# Nanobody variants against galectin-related protein

The target is galectin-related protein: MAGSLVESEALQMGVRRLSSPLTSPVQAEVYFPRLTVPFCGHIKGGMRPGKKILIMGIVNLEPKSFDIRLTCGDSEDPAADIAIELRAEFADKQLLRNACVSGKWGEEESAIPYFPFIADQPFRVEIHCEHPRLRIFVDGHQLFDFYHRVETLSAINTIKINGDLQLTKLG

The starting nanobody, numbered sequentially rather than by an antibody scheme, is: EVQLVESGGGLVQPGGSLTLSCAASGFTISGYVMAWYRQAPGKKRELVAYIFSNGETDYMKSVKGRFTISRDNAKNSVYLQMNSLRAEDTAVYYCAAKAPRGSLSYWGQGTLVTVSS

Structure prediction before any mutation:
């Protein structure tokens, strides 16, 4: 009984990653069986102009930091390139952005008009990919741009989320 | 003067329904992220449901499918429809508003919901 059910479940997953038109919103979505932190997920087709990533979550009660990374694969040794790391630091209310290419961090960017994350409260982050840059929105308002440092956008196919938050939706 | 005033709490039997209301004054909710939290006796406060200004919602796992959050910007109000209530839903329910820009939030005084036979 048990062995047949496992095979039937695998064959009957039903949800296949269907080939979608390049302009389809479905290709921008990330499908995950569970939303636990630390999180590692796949960006179908990688990043490209017009792709949007949605991250919804709830900041922990006593947060110190969290980060969201878009990376080129999920290798740890050698470490995958990080196209952008967005790091929230609660003590200083900073939202830091950088990239790590071939093991070398670039110049950290920090300018924001305000710090949008509040302990124990929900947030909605959107990352919009455009030709020259990413645009980052929190709760419907753009906070900053980040110009591409990894030029092969399709190679940016992995999202990793770590730290003092709970994930509620990804898409 | 900014206020969030909850109403609609009370005693209800298991399996029953209640609608909580949250009326805002002193600001317009249309740009705010609105949420319901609850705190049961002896427990920490927990987020129950939230709704962004664009209408997008989510819920804690234990209430998903039973509770519905909604907003009416014209009436400056937020609602929580609570169905299929269980004893573990007994708590004080709080309305909260997260400012559209910045780190400001506002809280109501709470309304008690008791689920008991």

Every structure and binding outcome here comes from prediction, and none has been measured.

1. Our first candidate, K98D, likely binds far more loosely than the reference, meaning the best design so far, which for now is the start. K98, in the binder's CDR3 loop, hydrogen-bonds to the backbone of target P116 and P122, rests against I118 and forms a salt bridge with D139. With aspartate there, no reliable complex emerges. Presumably the short acid cannot replace those bonds, and it brings negative charge toward another acid.

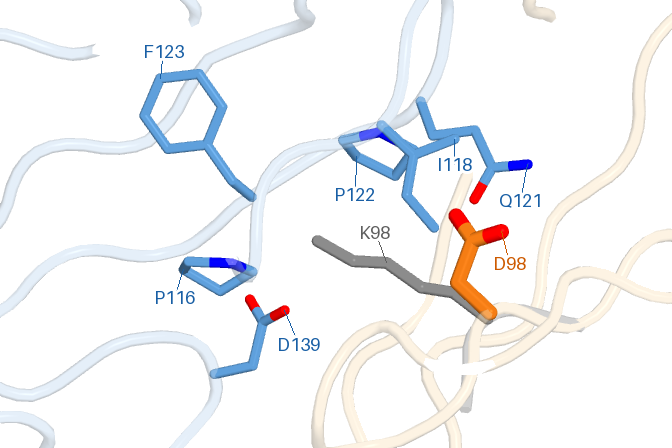
K98D laid onto the earlier pose near target P116, I118, P122 and D139, with the old side chain gray, the new one orange and target residues blue. In every panel, a dashed line is a polar contact in that particular model; only those that persist from model to model count as bonds in the text.

2. For F52L, in CDR2, the predicted change is a large decrease in binding. The binder's phenylalanine lies against target M56, F123 and R124, whereas the leucine variant cannot be placed with confidence. Leucine is still hydrophobic, so the patch seems to need the size or flat face of the ring.

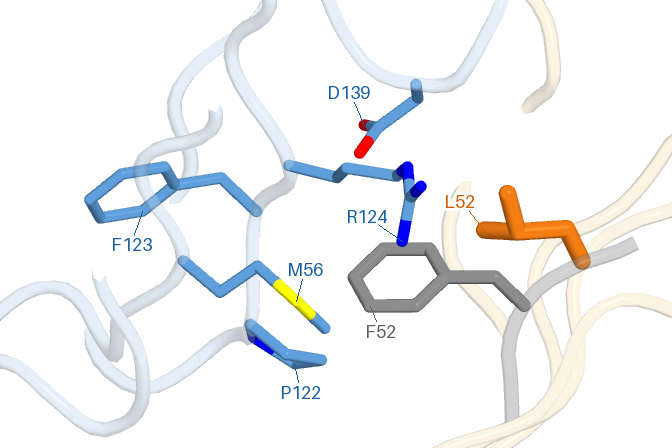
F52L beside target M56, F123 and R124.

3. The binder bearing S105N is expected to engage the target much less tightly than the reference does. This CDR3 serine hydrogen-bonds to target Q121, and after the swap the binder's position is uncertain. Asparagine can make hydrogen bonds too, but its larger amide may not suit the spacing.

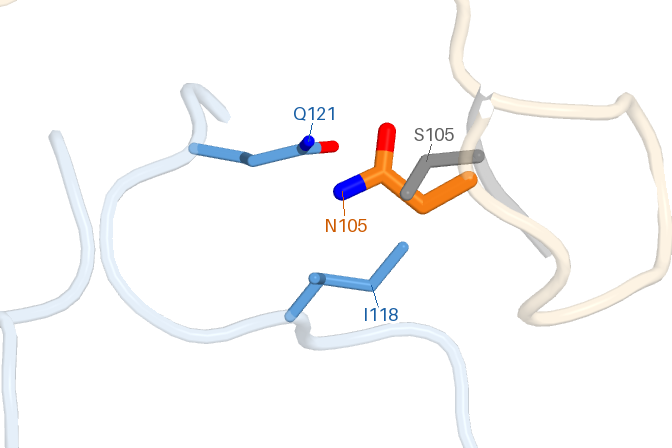
S105N with target I118 and Q121.

4. Modelling Y50I suggests poorer binding. Y50, in CDR2, sits against target I58 and P122 and hydrogen-bonds to T168. Isoleucine offers neither a ring nor a hydroxyl, which plausibly explains the loss, though this candidate gives us no dependable structure to inspect.

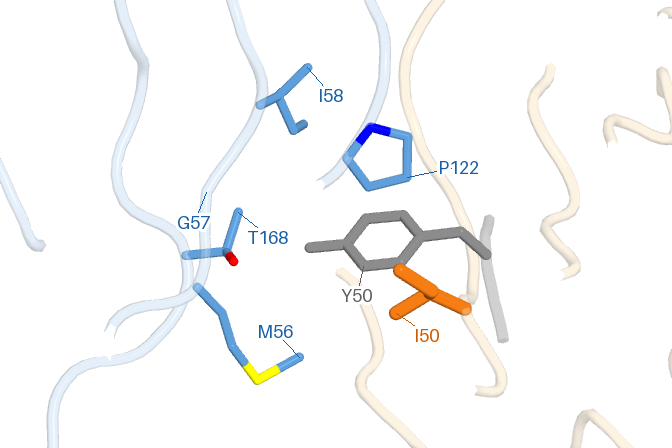
Y50I among target M56, I58, P122 and T168.

5. T57D, also in CDR2, is predicted to be favorable for binding. The threonine only grazes target M56, the aspartate has no consistent partner, and binder S103 loses its packing against target I118. These contacts do not explain the gain. We carry T57D forward in the new reference.

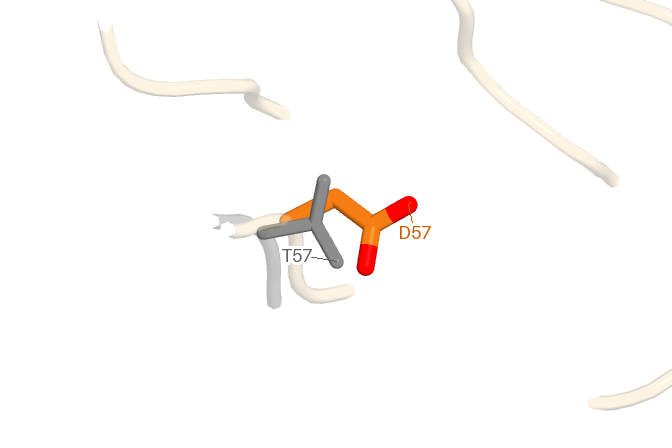
T57D, with no target residue near enough to be drawn.

6. When introduced into this binder, R101E impairs predicted binding. The CDR3 arginine lies against target Y114 and H141, while glutamate keeps only Y114. Binder S103 also loses its hydrogen bond to the backbone of target F115, so the long arginine may help hold this stretch of loop in place.

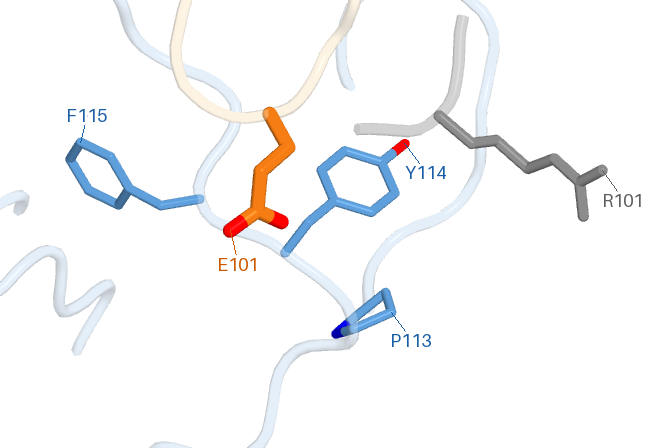
R101E near target P113, Y114 and F115, with the old binder laid onto the new pose.

7. With N54D, the binder is likely tighter than the reference. The CDR2 asparagine merely brushes target R124, but aspartate forms a salt bridge with it. The two side chains are nearly the same size, which points to the added negative charge as the cause. N54D joins T57D in the reference.

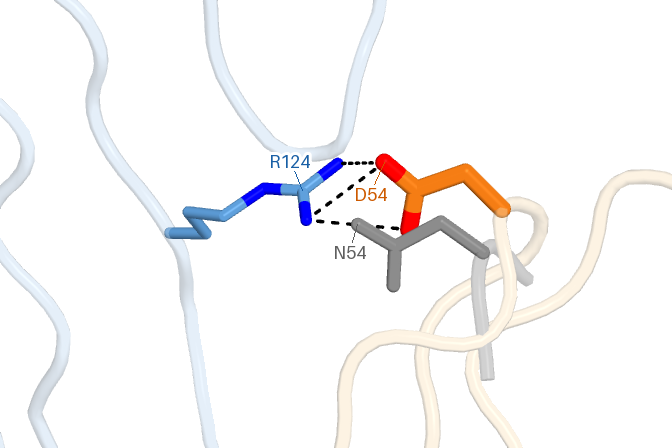
N54D next to target R124.

8. For K98H, the computed change in binding is a large decrease. Histidine hydrogen-bonds to target Q121 and touches Q121 and P122, but gives up lysine's backbone bonds, I118 contact and D139 salt bridge. Elsewhere, binder V33 loses target D139 and binder S103 loses its backbone bond. Binder F52 and D58 gain contacts with target D139 and T168 respectively, while binder K61 comes near the like-charged target R34. Taken with K98D, this suggests that the site needs lysine's reach and positive charge.

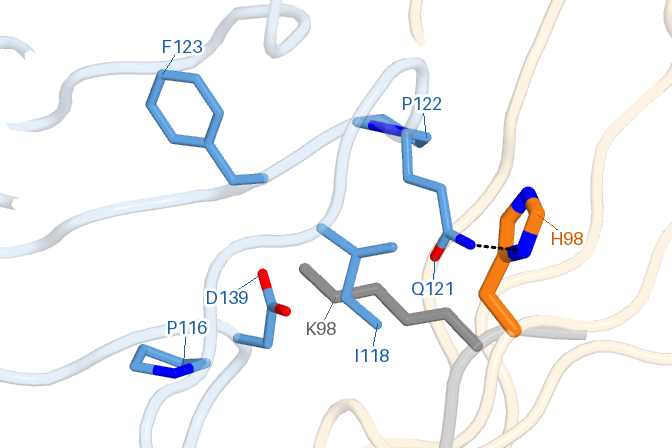
K98H among target P116, Q121, P122 and D139.

9. The candidate bearing R101G is modelled to hold the target far less tightly. In the current reference, the arginine leans on target Y114, which glycine hardly reaches. Binder Y50 loses contact with target M56, and binder S103 again loses its backbone bond. Glycine removes the packing that even glutamate keeps, and it may also make the loop too flexible.

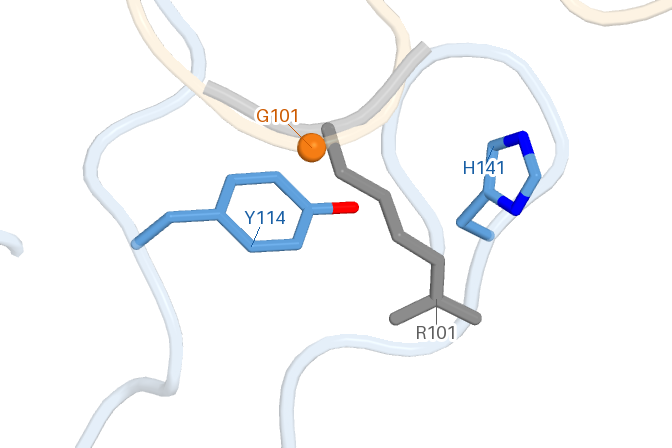
R101G with target Y114 and H141.

10. Evaluating L104I suggests much poorer predicted binding. This CDR3 leucine only skims target I118, and isoleucine makes no lasting contact, although binder F52 picks up target D139. The contacts leave so large a drop unexplained. One possibility is that branching closer to the backbone changes the loop's shape.

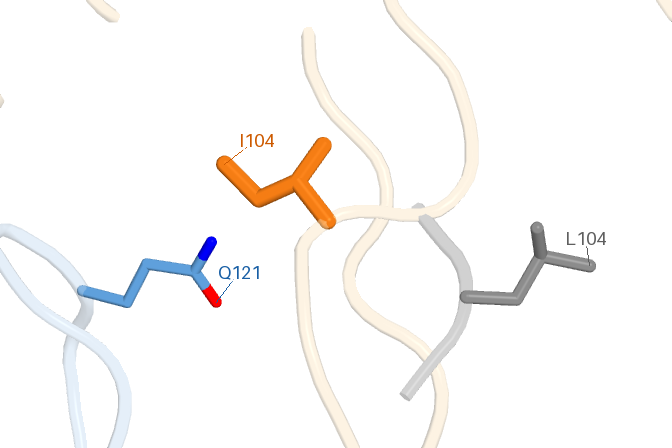
L104I near target Q121, with the old binder laid onto the new pose.

11. F52V is computed to be strongly unfavorable. Of the ring's three target partners, valine keeps R124 and loses M56 and F123. Over in CDR3, binder S103 and S105 both lose their hydrogen bonds to the target. As with leucine, a smaller aliphatic side chain appears unable to cover this patch.

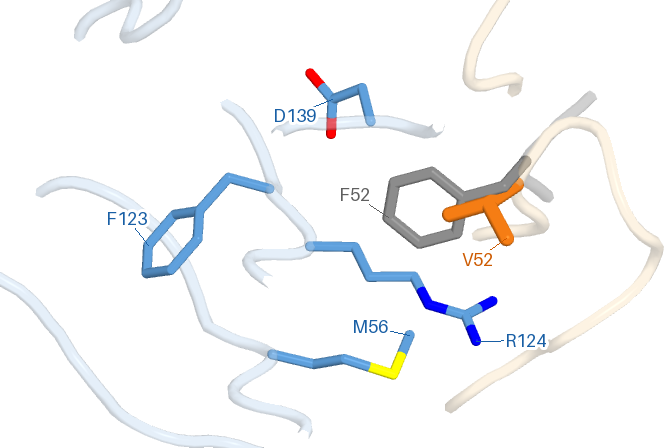
F52V beside target M56, F123 and R124.

12. Introducing D54Y is expected to impair binding severely. The swap removes the binder's salt bridge to target R124, and no trustworthy arrangement of the complex is found. Aspartate thus ranks above both neutral residues seen here, which fits a role for charge, though tyrosine's bulk may add to the cost.

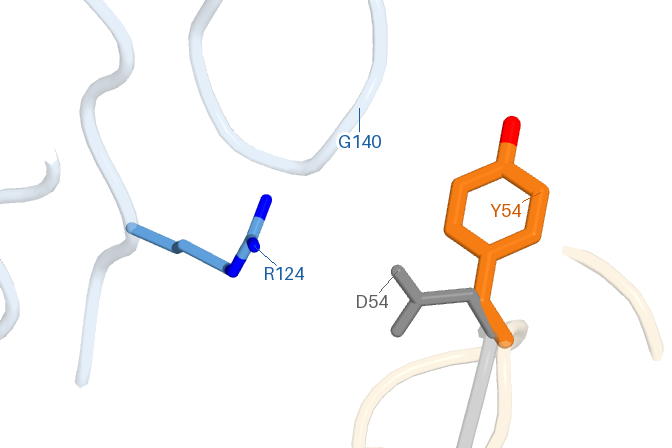
D54Y with target R124 and G140.

13. With S105H, binding is likely far looser than in the reference. The serine's hydrogen bond to target Q121 gives way to glancing contacts with target I118 and Q121. Both asparagine and histidine are polar and larger than serine, so a small, well-placed hydroxyl seems to matter more than polarity alone.

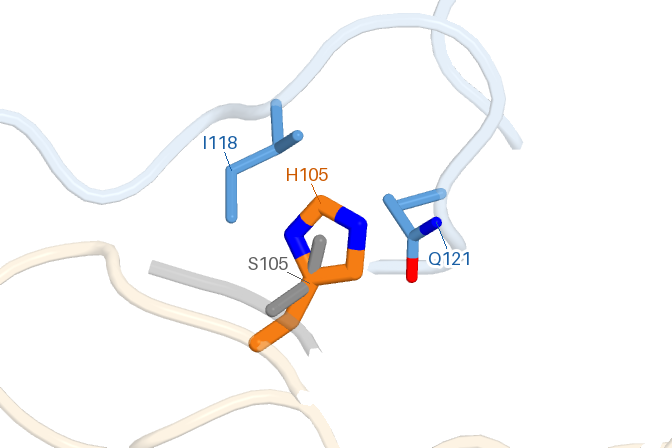
S105H near target I118 and Q121.

14. For S103I, in CDR3, the prediction is a sharp decrease in binding. In this reference, the serine both touches target I118 and hydrogen-bonds to the backbone of target F115. Isoleucine keeps the packing but loses the bond, and binder Y50 comes away from target M56. Extra hydrophobic bulk apparently cannot make up for the hydroxyl.

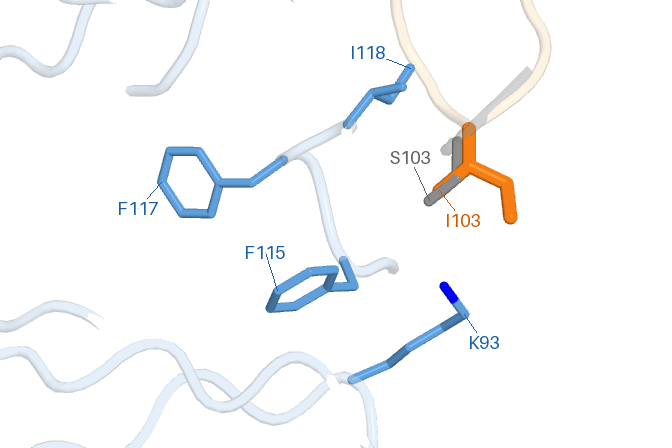
S103I among target K93, F115, F117 and I118.

15. The binder bearing G102S is predicted to engage the target more tightly than the reference does. This CDR3 glycine lightly touches target Y114, F115, P116 and I118, and serine brushes only the first three. Next door, however, binder R101 regains packing and a hydrogen bond with target H141. Serine may act indirectly, steadying the loop so that the arginine is better placed. We keep this swap.

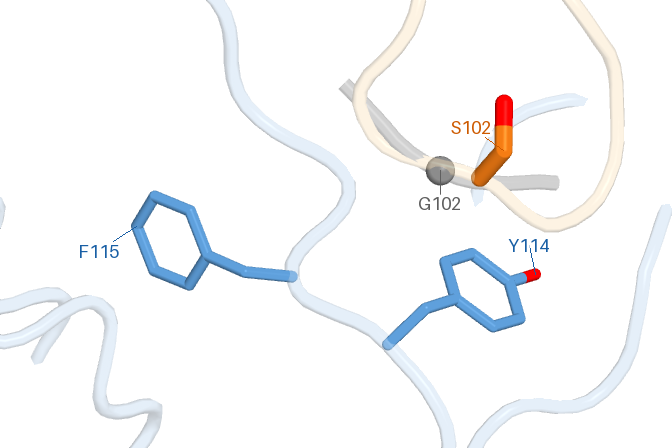
G102S beside target Y114 and F115.

The best design overall is N54D+T57D+G102S, which has a confidently modelled interface and ranks far above the start in predicted binding. Its sequence is: EVQLVESGGGLVQPGGSLTLSCAASGFTISGYVMAWYRQAPGKKRELVAYIFSDGEDDYMKSVKGRFTISRDNAKNSVYLQMNSLRAEDTAVYYCAAKAPRSSLSYWGQGTLVTVSS

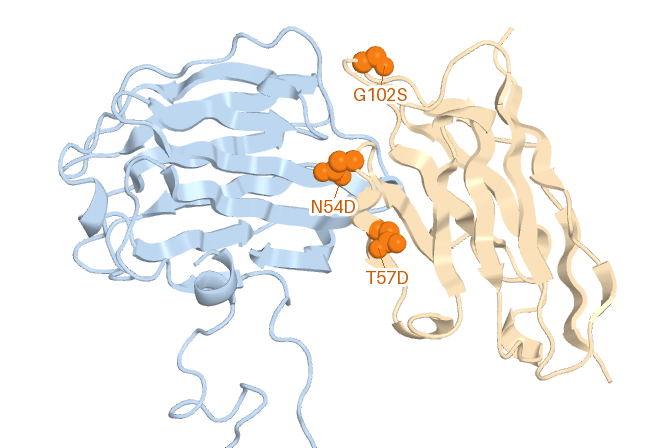
The whole final complex, with the target pale blue, the binder pale orange and the side chains of N54D+T57D+G102S as orange spheres.

So what does this target want from a binder? In CDR3, the predictions favor a long, positive lysine at 98, reaching both the target's backbone and its D139. They favor small hydroxyls at binder 103 and 105, for the backbone of target F115 and for target Q121, and arginine at binder 101 against target Y114 and H141.

In CDR2, they favor aromatic rings with acids nearby. Binder F52 covers target M56, F123 and R124, and binder Y50 meets target P122 and T168. Binder D54 and E56 both pair with target R124, with E56 also reaching target K169. Binder V33, Y37, L47 and P100 complete the interface, but like E56 they are never varied here. The predictions also prefer D57, S102 and L104 in the binder, although these make little direct contact.

The swaps to avoid, on these predictions, are those that shorten or remove the positive side chains at 98 and 101, trade the rings at 50 and 52 for aliphatic groups, enlarge the serines at 103 and 105, or take the acid from 54. Negative charge needs careful placement, since it is favored at 54 and 57 and disfavored at 98 and 101.